The target was L-dopachrome isomerase from Cyanophyceae: MPLIKVKTSVSTPEKSQIESLLKVLSAKLAQHTGKPESYVMKAFEAEVPMTFAGTTEPVCYLEIKSVGTMKPEQTKAMSQDFCQEINQFLNVPKNRIYIDSLHL

The starting binder was a nanobody, numbered sequentially along its chain: QVQLVESGGGVVQAGGSLRLSCAASGSGFSIYSMAWYRQAPGNVRRLVAAIRVASGATNYEDSVRGRFTISRDNAENTVSLQMNSLKPEDTAIYYCNVIALSPSSGRYYQSWGQGTQVTVSS

Here is the predicted structure of the unmutated complex.
Amino acid sequence: MPLIKVKTSVSTPEKSQIESLLKVLSAKLAQHTGKPESYVMKAFEAEVPMTFAGTTEPVCYLEIKSVGTMKPEQTKAMSQDFCQEINQFLNVPKNRIYIDSLHL
Amino acid sequence: QVQLVESGGGVVQAGGSLRLSCAASGSGFSIYSMAWYRQAPGNVRRLVAAIRVASGATNYEDSVRGRFTISRDNAENTVSLQMNSLKPEDTAIYYCNVIALSPSSGRYYQSWGQGTQVTVSS
Repeated sequence: MPLIKVKTSVSTPEKSQIESLLKVLSAKLAQHTGKPESYVMKAFEAEVPMTFAGTTEPVCYLEIKSVGTMKPEQTKAMSQDFCQEINQFLNVPKNRIYIDSLHL
Repeated sequence: QVQLVESGGGVVQAGGSLRLSCAASGSGFSIYSMAWYRQAPGNVRRLVAAIRVASGATNYEDSVRGRFTISRDNAENTVSLQMNSLKPEDTAIYYCNVIALSPSSGRYYQSWGQGTQVTVSS
């Protein structure tokens, strides 16, 4: 089952902003994998105690689990798209967005 | 809690300019980032420009790069957005946003203004 999980140290956005971000990420996953969005589980957590590079400044962790094999260049392109969307919705600096992609 | 008040919205012809301003007030916080978002009709709210307070580093949406300039007055906790060469597709409600640190909780939180309408007529 494909999974998109977002964790961030900043406060909870409006419900509509969360829903829109998850919809965009789900659509991007489908675009990059060539698979339908059916059965994608999506979760969002805000206000998570987090550190990165020795600071508590804003950070976001994105976990992606998907089915199938992707070439390294496809994974890179997908990660860049996700990083851009996270930055555009949450204003977390791009160098503080970590994306963990697992292919099954 | 931080309170945000935007000003400077209005109606302008294509090719014109507007300057948005947002003042942050209140106590018990330090500001990490100030930003402008916009929400066009039928769309979601997305980042237009942001400035990081400590470094002064800026970030812009690609479609506004070179036309819009975000700036901050440290002494007054005021952020401005100078919008030049305006296009009809810039029509939106513009929202001021801050990411602030609460010293008591040690957590970063977002706060939003009420929004100001910008309308660019062709």

All structures and binding effects described here are computed estimates that would need to be confirmed by experiment.

The first mutant carried N97Q, L101H and Y108W, all in the binder's CDR3. N97 had only grazed the target's N91, and L101 had no stable contact. Y108 had lain against target loop residues T56, E57 and P58, pairing backbones with S11. The mutant gave a predicted gain in affinity and became the best design so far. Q97 hydrogen-bonded to N91, which the binder's Y37 now also engaged. W108 kept the tyrosine's contacts, reached V10 and hydrogen-bonded to T56, while H101 stayed idle. The longer amide and larger ring probably helped, though neither was tested alone.

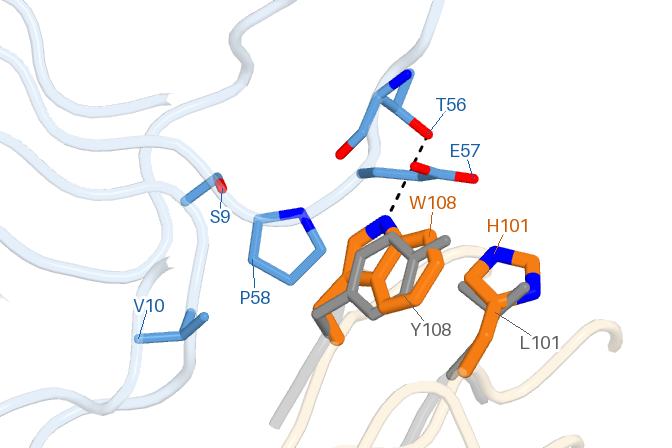
Y108W and L101H are shown with target S9, V10, T56, E57 and P58, with old side chains in gray, new ones in orange and target residues in blue. The close-ups each come from a single predicted structure, whose polar contacts are dashed; only those that persist from model to model count as bonds in the text.

Q97R replaced the glutamine that hydrogen-bonded to target N91. Against the best design so far, predicted binding was far weaker. The arginine bonded to the backbone of L90 instead, while the binder's Y37 lost its hold on N91 and its R45 lost a bond to Q17. A long, charged side chain apparently disturbed a site that suited a neutral amide.

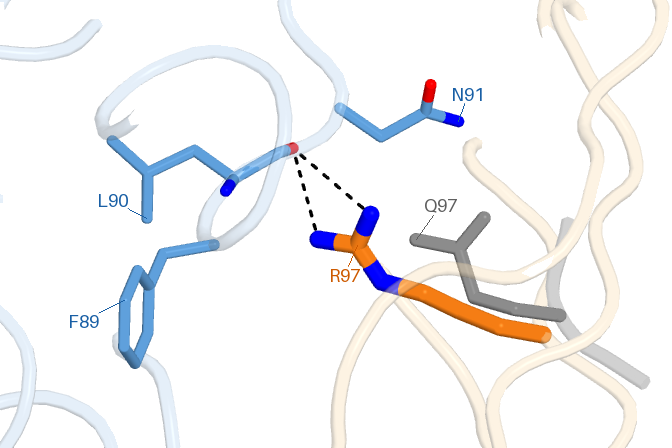
Q97R is shown with target F89, L90 and N91.

The next mutant combined R52V in CDR2 with W108T and Y109N. R52 had skimmed target E57 and P93, W108 had covered V10 and T56 through P58, and Y109 had brushed S11. In the modelled complex, this mutant bound far less favorably than the best design so far. It could not be placed reliably, so its contacts were unknown. Losing the broad tryptophan ring was a plausible cause, but the swaps could not be separated.

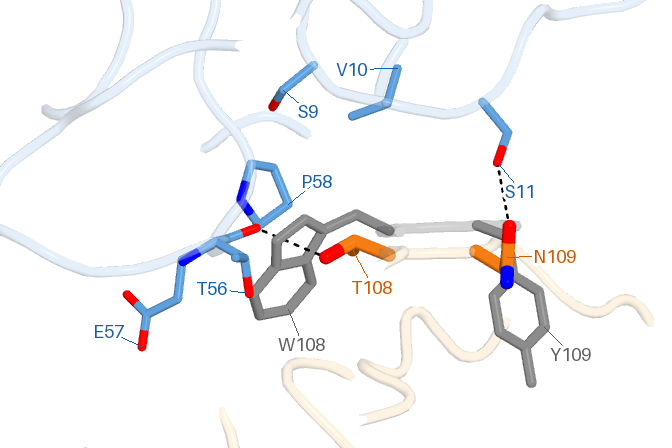
W108T and Y109N are shown with target S9, V10, S11, T56, E57 and P58.

I99D altered a CDR3 isoleucine that rested against target N91. For binding, the swap presumably made the nanobody far inferior to the best design so far. No dependable binding geometry emerged. Aspartate is costly to strip of water, and it probably could not stand in for a nonpolar group at this spot.

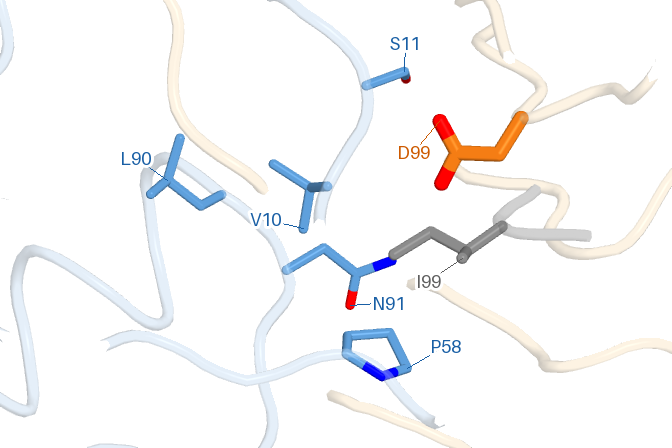
I99D is shown with target V10, S11, P58, L90 and N91.

S33N in CDR1 was then combined with I99L and R107L. S33 had hydrogen-bonded to target N91, I99 had leaned on the same residue, and R107 had formed a salt bridge with E47. Binding was predicted to be sharply down, and the mutant's placement was uncertain. Leucine could not supply the salt bridge, and the other swaps reshaped the surroundings of N91, so any of them might have been responsible.

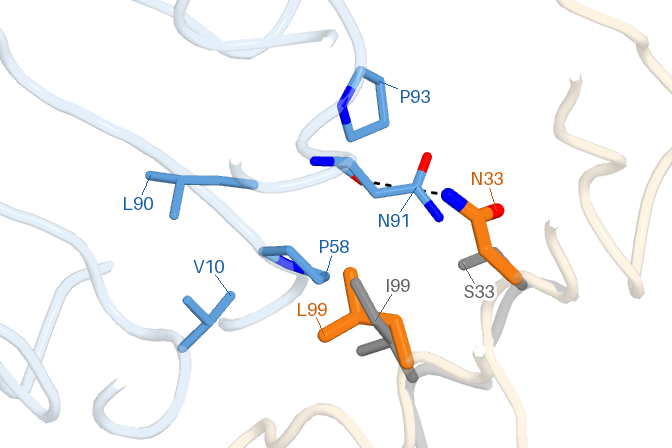
I99L and S33N are shown with target V10, P58, L90, N91 and P93.

Q110R changed a CDR3 glutamine that hydrogen-bonded with target S11. With this swap introduced, the computed affinity rose, and the mutant became the best design so far. R110 kept a backbone bond to S11 and lay against V10, while the binder's R52 settled against P93. The arginine's long aliphatic stem probably gave the valine a better nonpolar partner.

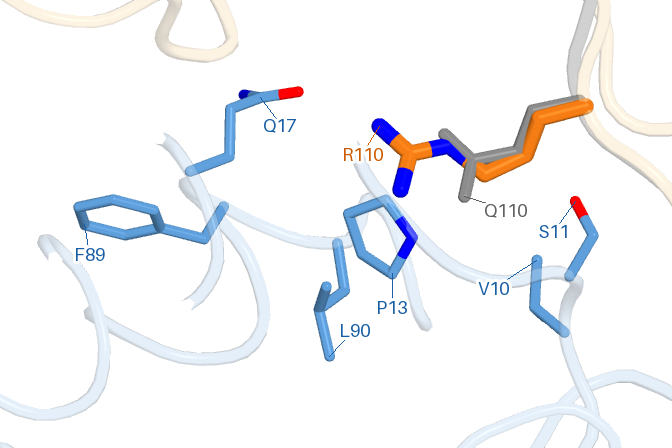
Q110R is shown with target V10, S11, P13, Q17, F89 and L90.

I99N, Y109Q and R110D came next. I99 had touched target N91, Y109 had brushed S11, and R110 had met V10 and S11. The result was a large predicted loss of affinity, with no trustworthy model of the complex. Short polar groups at 99 and 110 may have removed needed nonpolar surface, though the individual effects were unresolved.

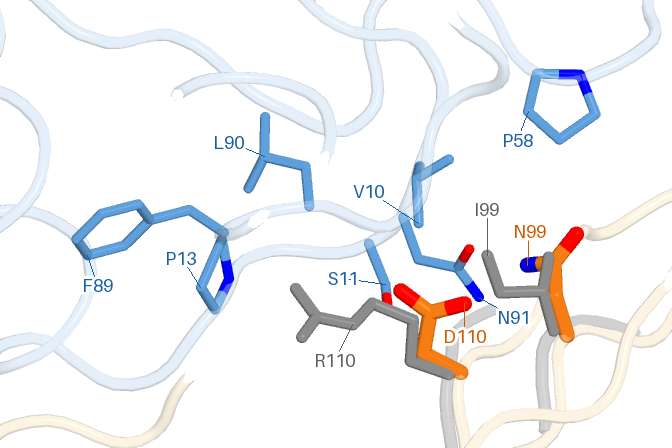
R110D and I99N, laid onto the earlier design's pose, are shown with target V10, S11, P13, P58, F89, L90 and N91.

Another mutant paired N59Q in CDR2 with I99H. N59 had hydrogen-bonded to N87 on a target helix, and I99 had rested against N91. Compared with the best design so far, its computed binding was much weaker, and its position on the target was unresolved. A polar ring may have fitted the isoleucine's space poorly, although the longer amide at 59 could also have contributed.

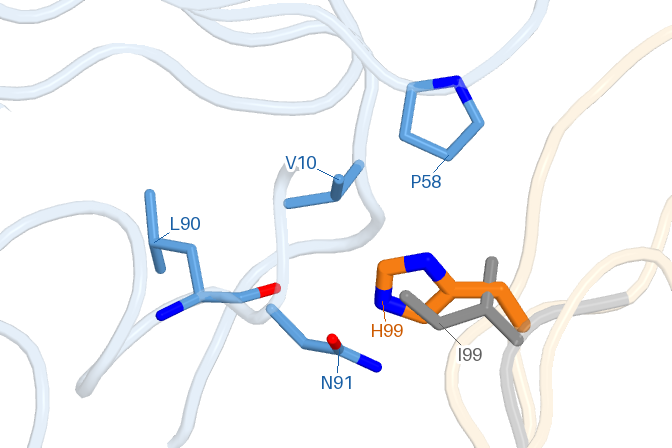
I99H is shown with target V10, P58, L90 and N91.

Y109A and R110Y were made together. Y109 had barely reached target S11, while R110 had lain against V10 and bonded to S11 through its backbone. In the model, this mutant bound more favorably, and it took over as the best design so far. Y110 kept the backbone bond, fitted against V10, S11 and L90, and hydrogen-bonded to the L90 backbone. A109 made only glancing contact. Elsewhere, the binder's Y37 met F89 and its V44 met Q17, while its R52 left P93. The new tyrosine likely helped by joining target loop and helix, though a contribution from A109 could not be excluded.

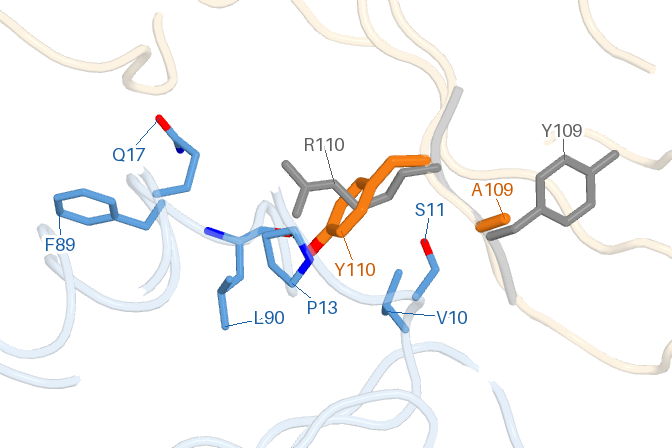
R110Y and Y109A are shown with target V10, S11, P13, Q17, F89 and L90.

Q97N and Y110R restored earlier residues. Q97 had hydrogen-bonded to target N91, and Y110 had spanned V10, S11 and L90. The pair presumably left the binder inferior to the best design so far. N97 hardly reached N91, whereas R110 still touched V10 and L90 and bonded to S11 and L90. The shorter amide's missing bond was a reasonable suspect, as was the loss of the ring.

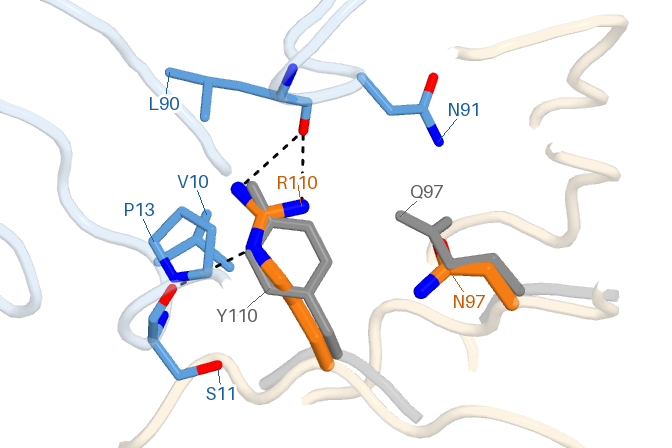
Y110R and Q97N are shown with target V10, S11, P13, L90 and N91.

R107K and Y110F altered the binder's salt bridge partner for target E47 and the tyrosine bonded to the L90 backbone. The prediction for this mutant was that binding went down. K107 preserved the salt bridge, and F110 kept the ring contacts and added P13, but the bond to L90 disappeared. This suggested that the tyrosine hydroxyl mattered, although lysine may also have been a poorer partner for E47.

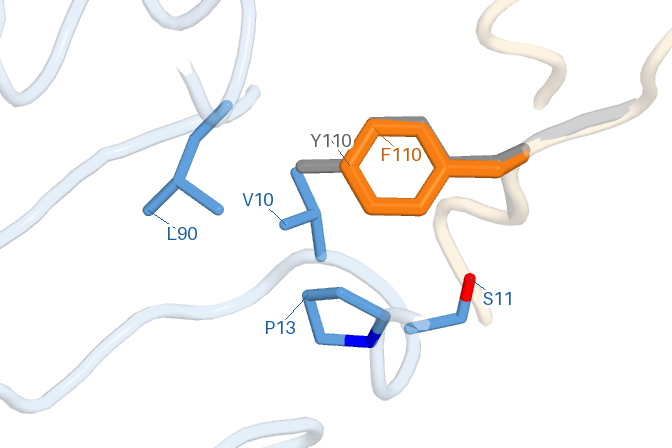
Y110F is shown with target V10, S11, P13 and L90.

Y32Q in CDR1 was paired with Y110Q. Y32 had covered target E57, P58 and P93, and Y110 had covered V10, S11 and L90. With these swaps, the expected affinity fell steeply. Q32 touched only P58, and Q110 retained just the backbone bond to S11. Flexible amides probably could not match flat rings against these largely nonpolar patches.

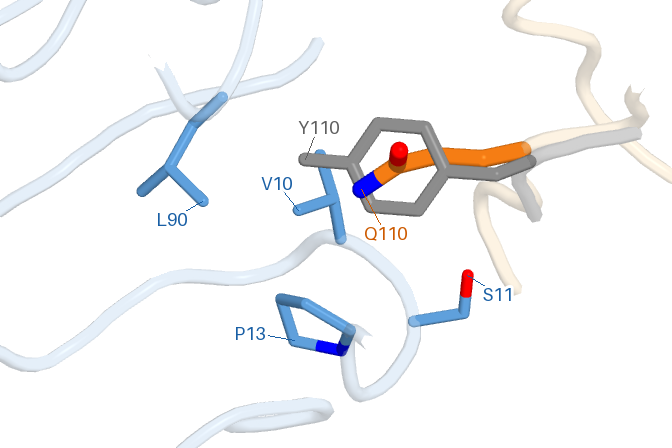
Y110Q is shown with target V10, S11, P13 and L90.

Y32F and I99T changed the ring over target E57, P58 and P93 and the isoleucine beside N91. This mutant showed a predicted loss of affinity. F32 kept the tyrosine's contacts, but T99 only grazed P58 and N91, and the binder's W108 lost a hydrogen bond to T56. The smaller, more polar threonine seemed the likelier cause, though it was not tested alone.

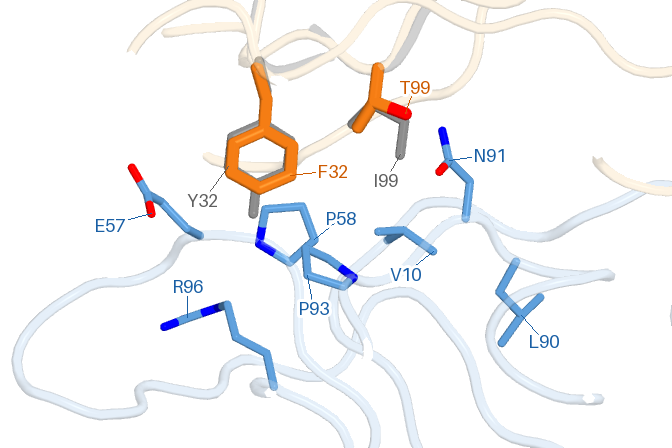
Y32F and I99T are shown with target V10, E57, P58, L90, N91, P93 and R96.

N59S shortened the residue that hydrogen-bonded to target N87. Its predicted binding was roughly equivalent to that of the best design so far, which was retained. S59 made no lasting contact, so the bond to N87 apparently contributed little, perhaps because water could replace it.

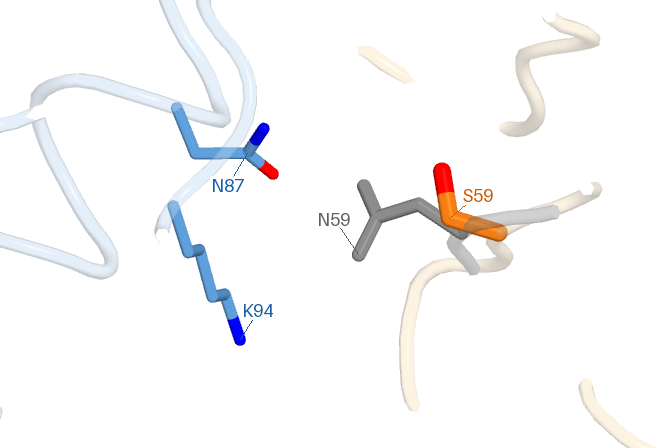
N59S is shown with target N87 and K94.

I99R, A109Y and Y110Q formed the next mutant. I99 had touched target N91, A109 had skimmed V10 and S11, and Y110 had linked those loop residues to L90. In the computed complex, it bound far less favorably than the best design so far. R99 reached V10 and P58 and bonded to the backbones of L90 and N91, but Y109 and Q110 met only S11, and the binder's W108 lost its backbone pairing with S11. The arginine's new bonds evidently did not offset the disruption along CDR3.

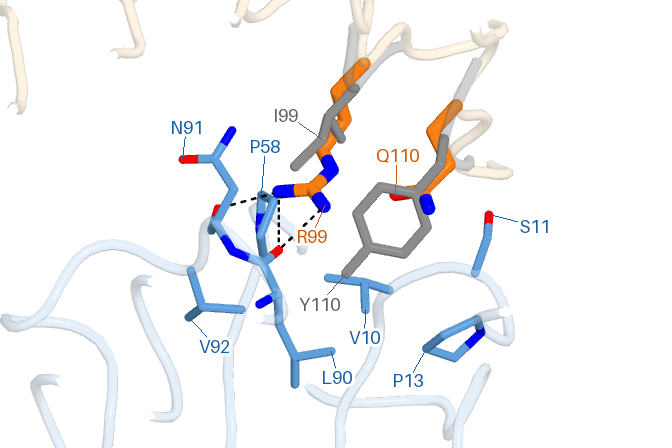
I99R and Y110Q are shown with target V10, S11, P13, P58, L90, N91 and V92.

S33T, R52E and Y110A were also combined. S33 had hydrogen-bonded to target N91, R52 had by then formed a salt bridge with E57, and Y110 had covered V10, S11 and L90. These swaps presumably made the binder far inferior to the best design so far. T33 hardly touched N91, E52 lost the salt bridge, A110 kept only its backbone bond, and the binder's Y37 let go of F89. Placing an acid near E57 and removing the ring were both plausible penalties.

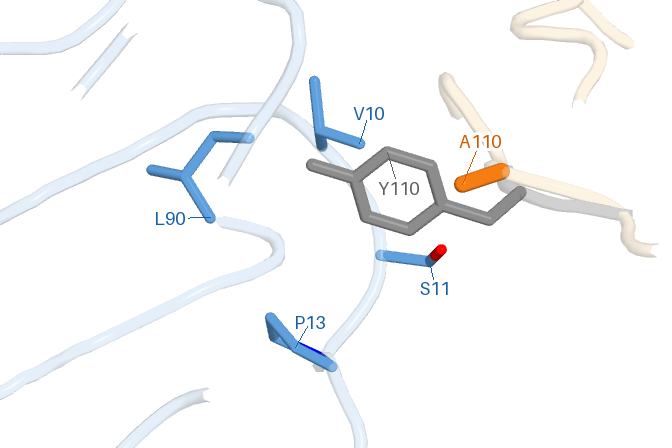
Y110A is shown with target V10, S11, P13 and L90.

The best design overall carried N97Q, L101H, Y108W, Y109A and Q110Y, and was predicted to bind far better than the starting nanobody, with a confidently modelled interface: QVQLVESGGGVVQAGGSLRLSCAASGSGFSIYSMAWYRQAPGNVRRLVAAIRVASGATNYEDSVRGRFTISRDNAENTVSLQMNSLKPEDTAIYYCQVIAHSPSSGRWAYSWGQGTQVTVSS

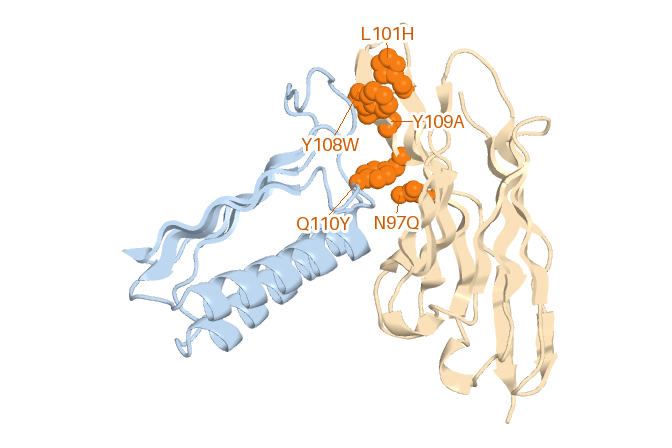
The whole final complex is shown with the target in pale blue, the binder in pale orange and the side chains that differ from the start as orange spheres.

For this target, the predictions favored large aromatic side chains in the binder's CDR3: tryptophan at 108 against target T56 through P58, and tyrosine at 110 between V10 and L90, both with backbone bonds to S11. They also favored a ring at binder position 32 over P58 and P93. Around target N91, they preferred serine at 33, glutamine at 97 and isoleucine at 99, and every mutant that altered any of these fared worse, although most carried other swaps too.

The binder's R45, R46, R52 and R107 met target E14, E85, E57 and E47, respectively, suggesting that positive charge suited those sites. Framework residues Y37, V44 and L47 also lined the target's helices, but, like R45 and R46, were never varied. Binder position 59 tolerated serine, and 101 and 109 made little or no contact. The predictions argued most directly against arginine at 97 and aspartate at 99 and, less cleanly, against trading the rings at 32, 108 and 110 for small or polar side chains.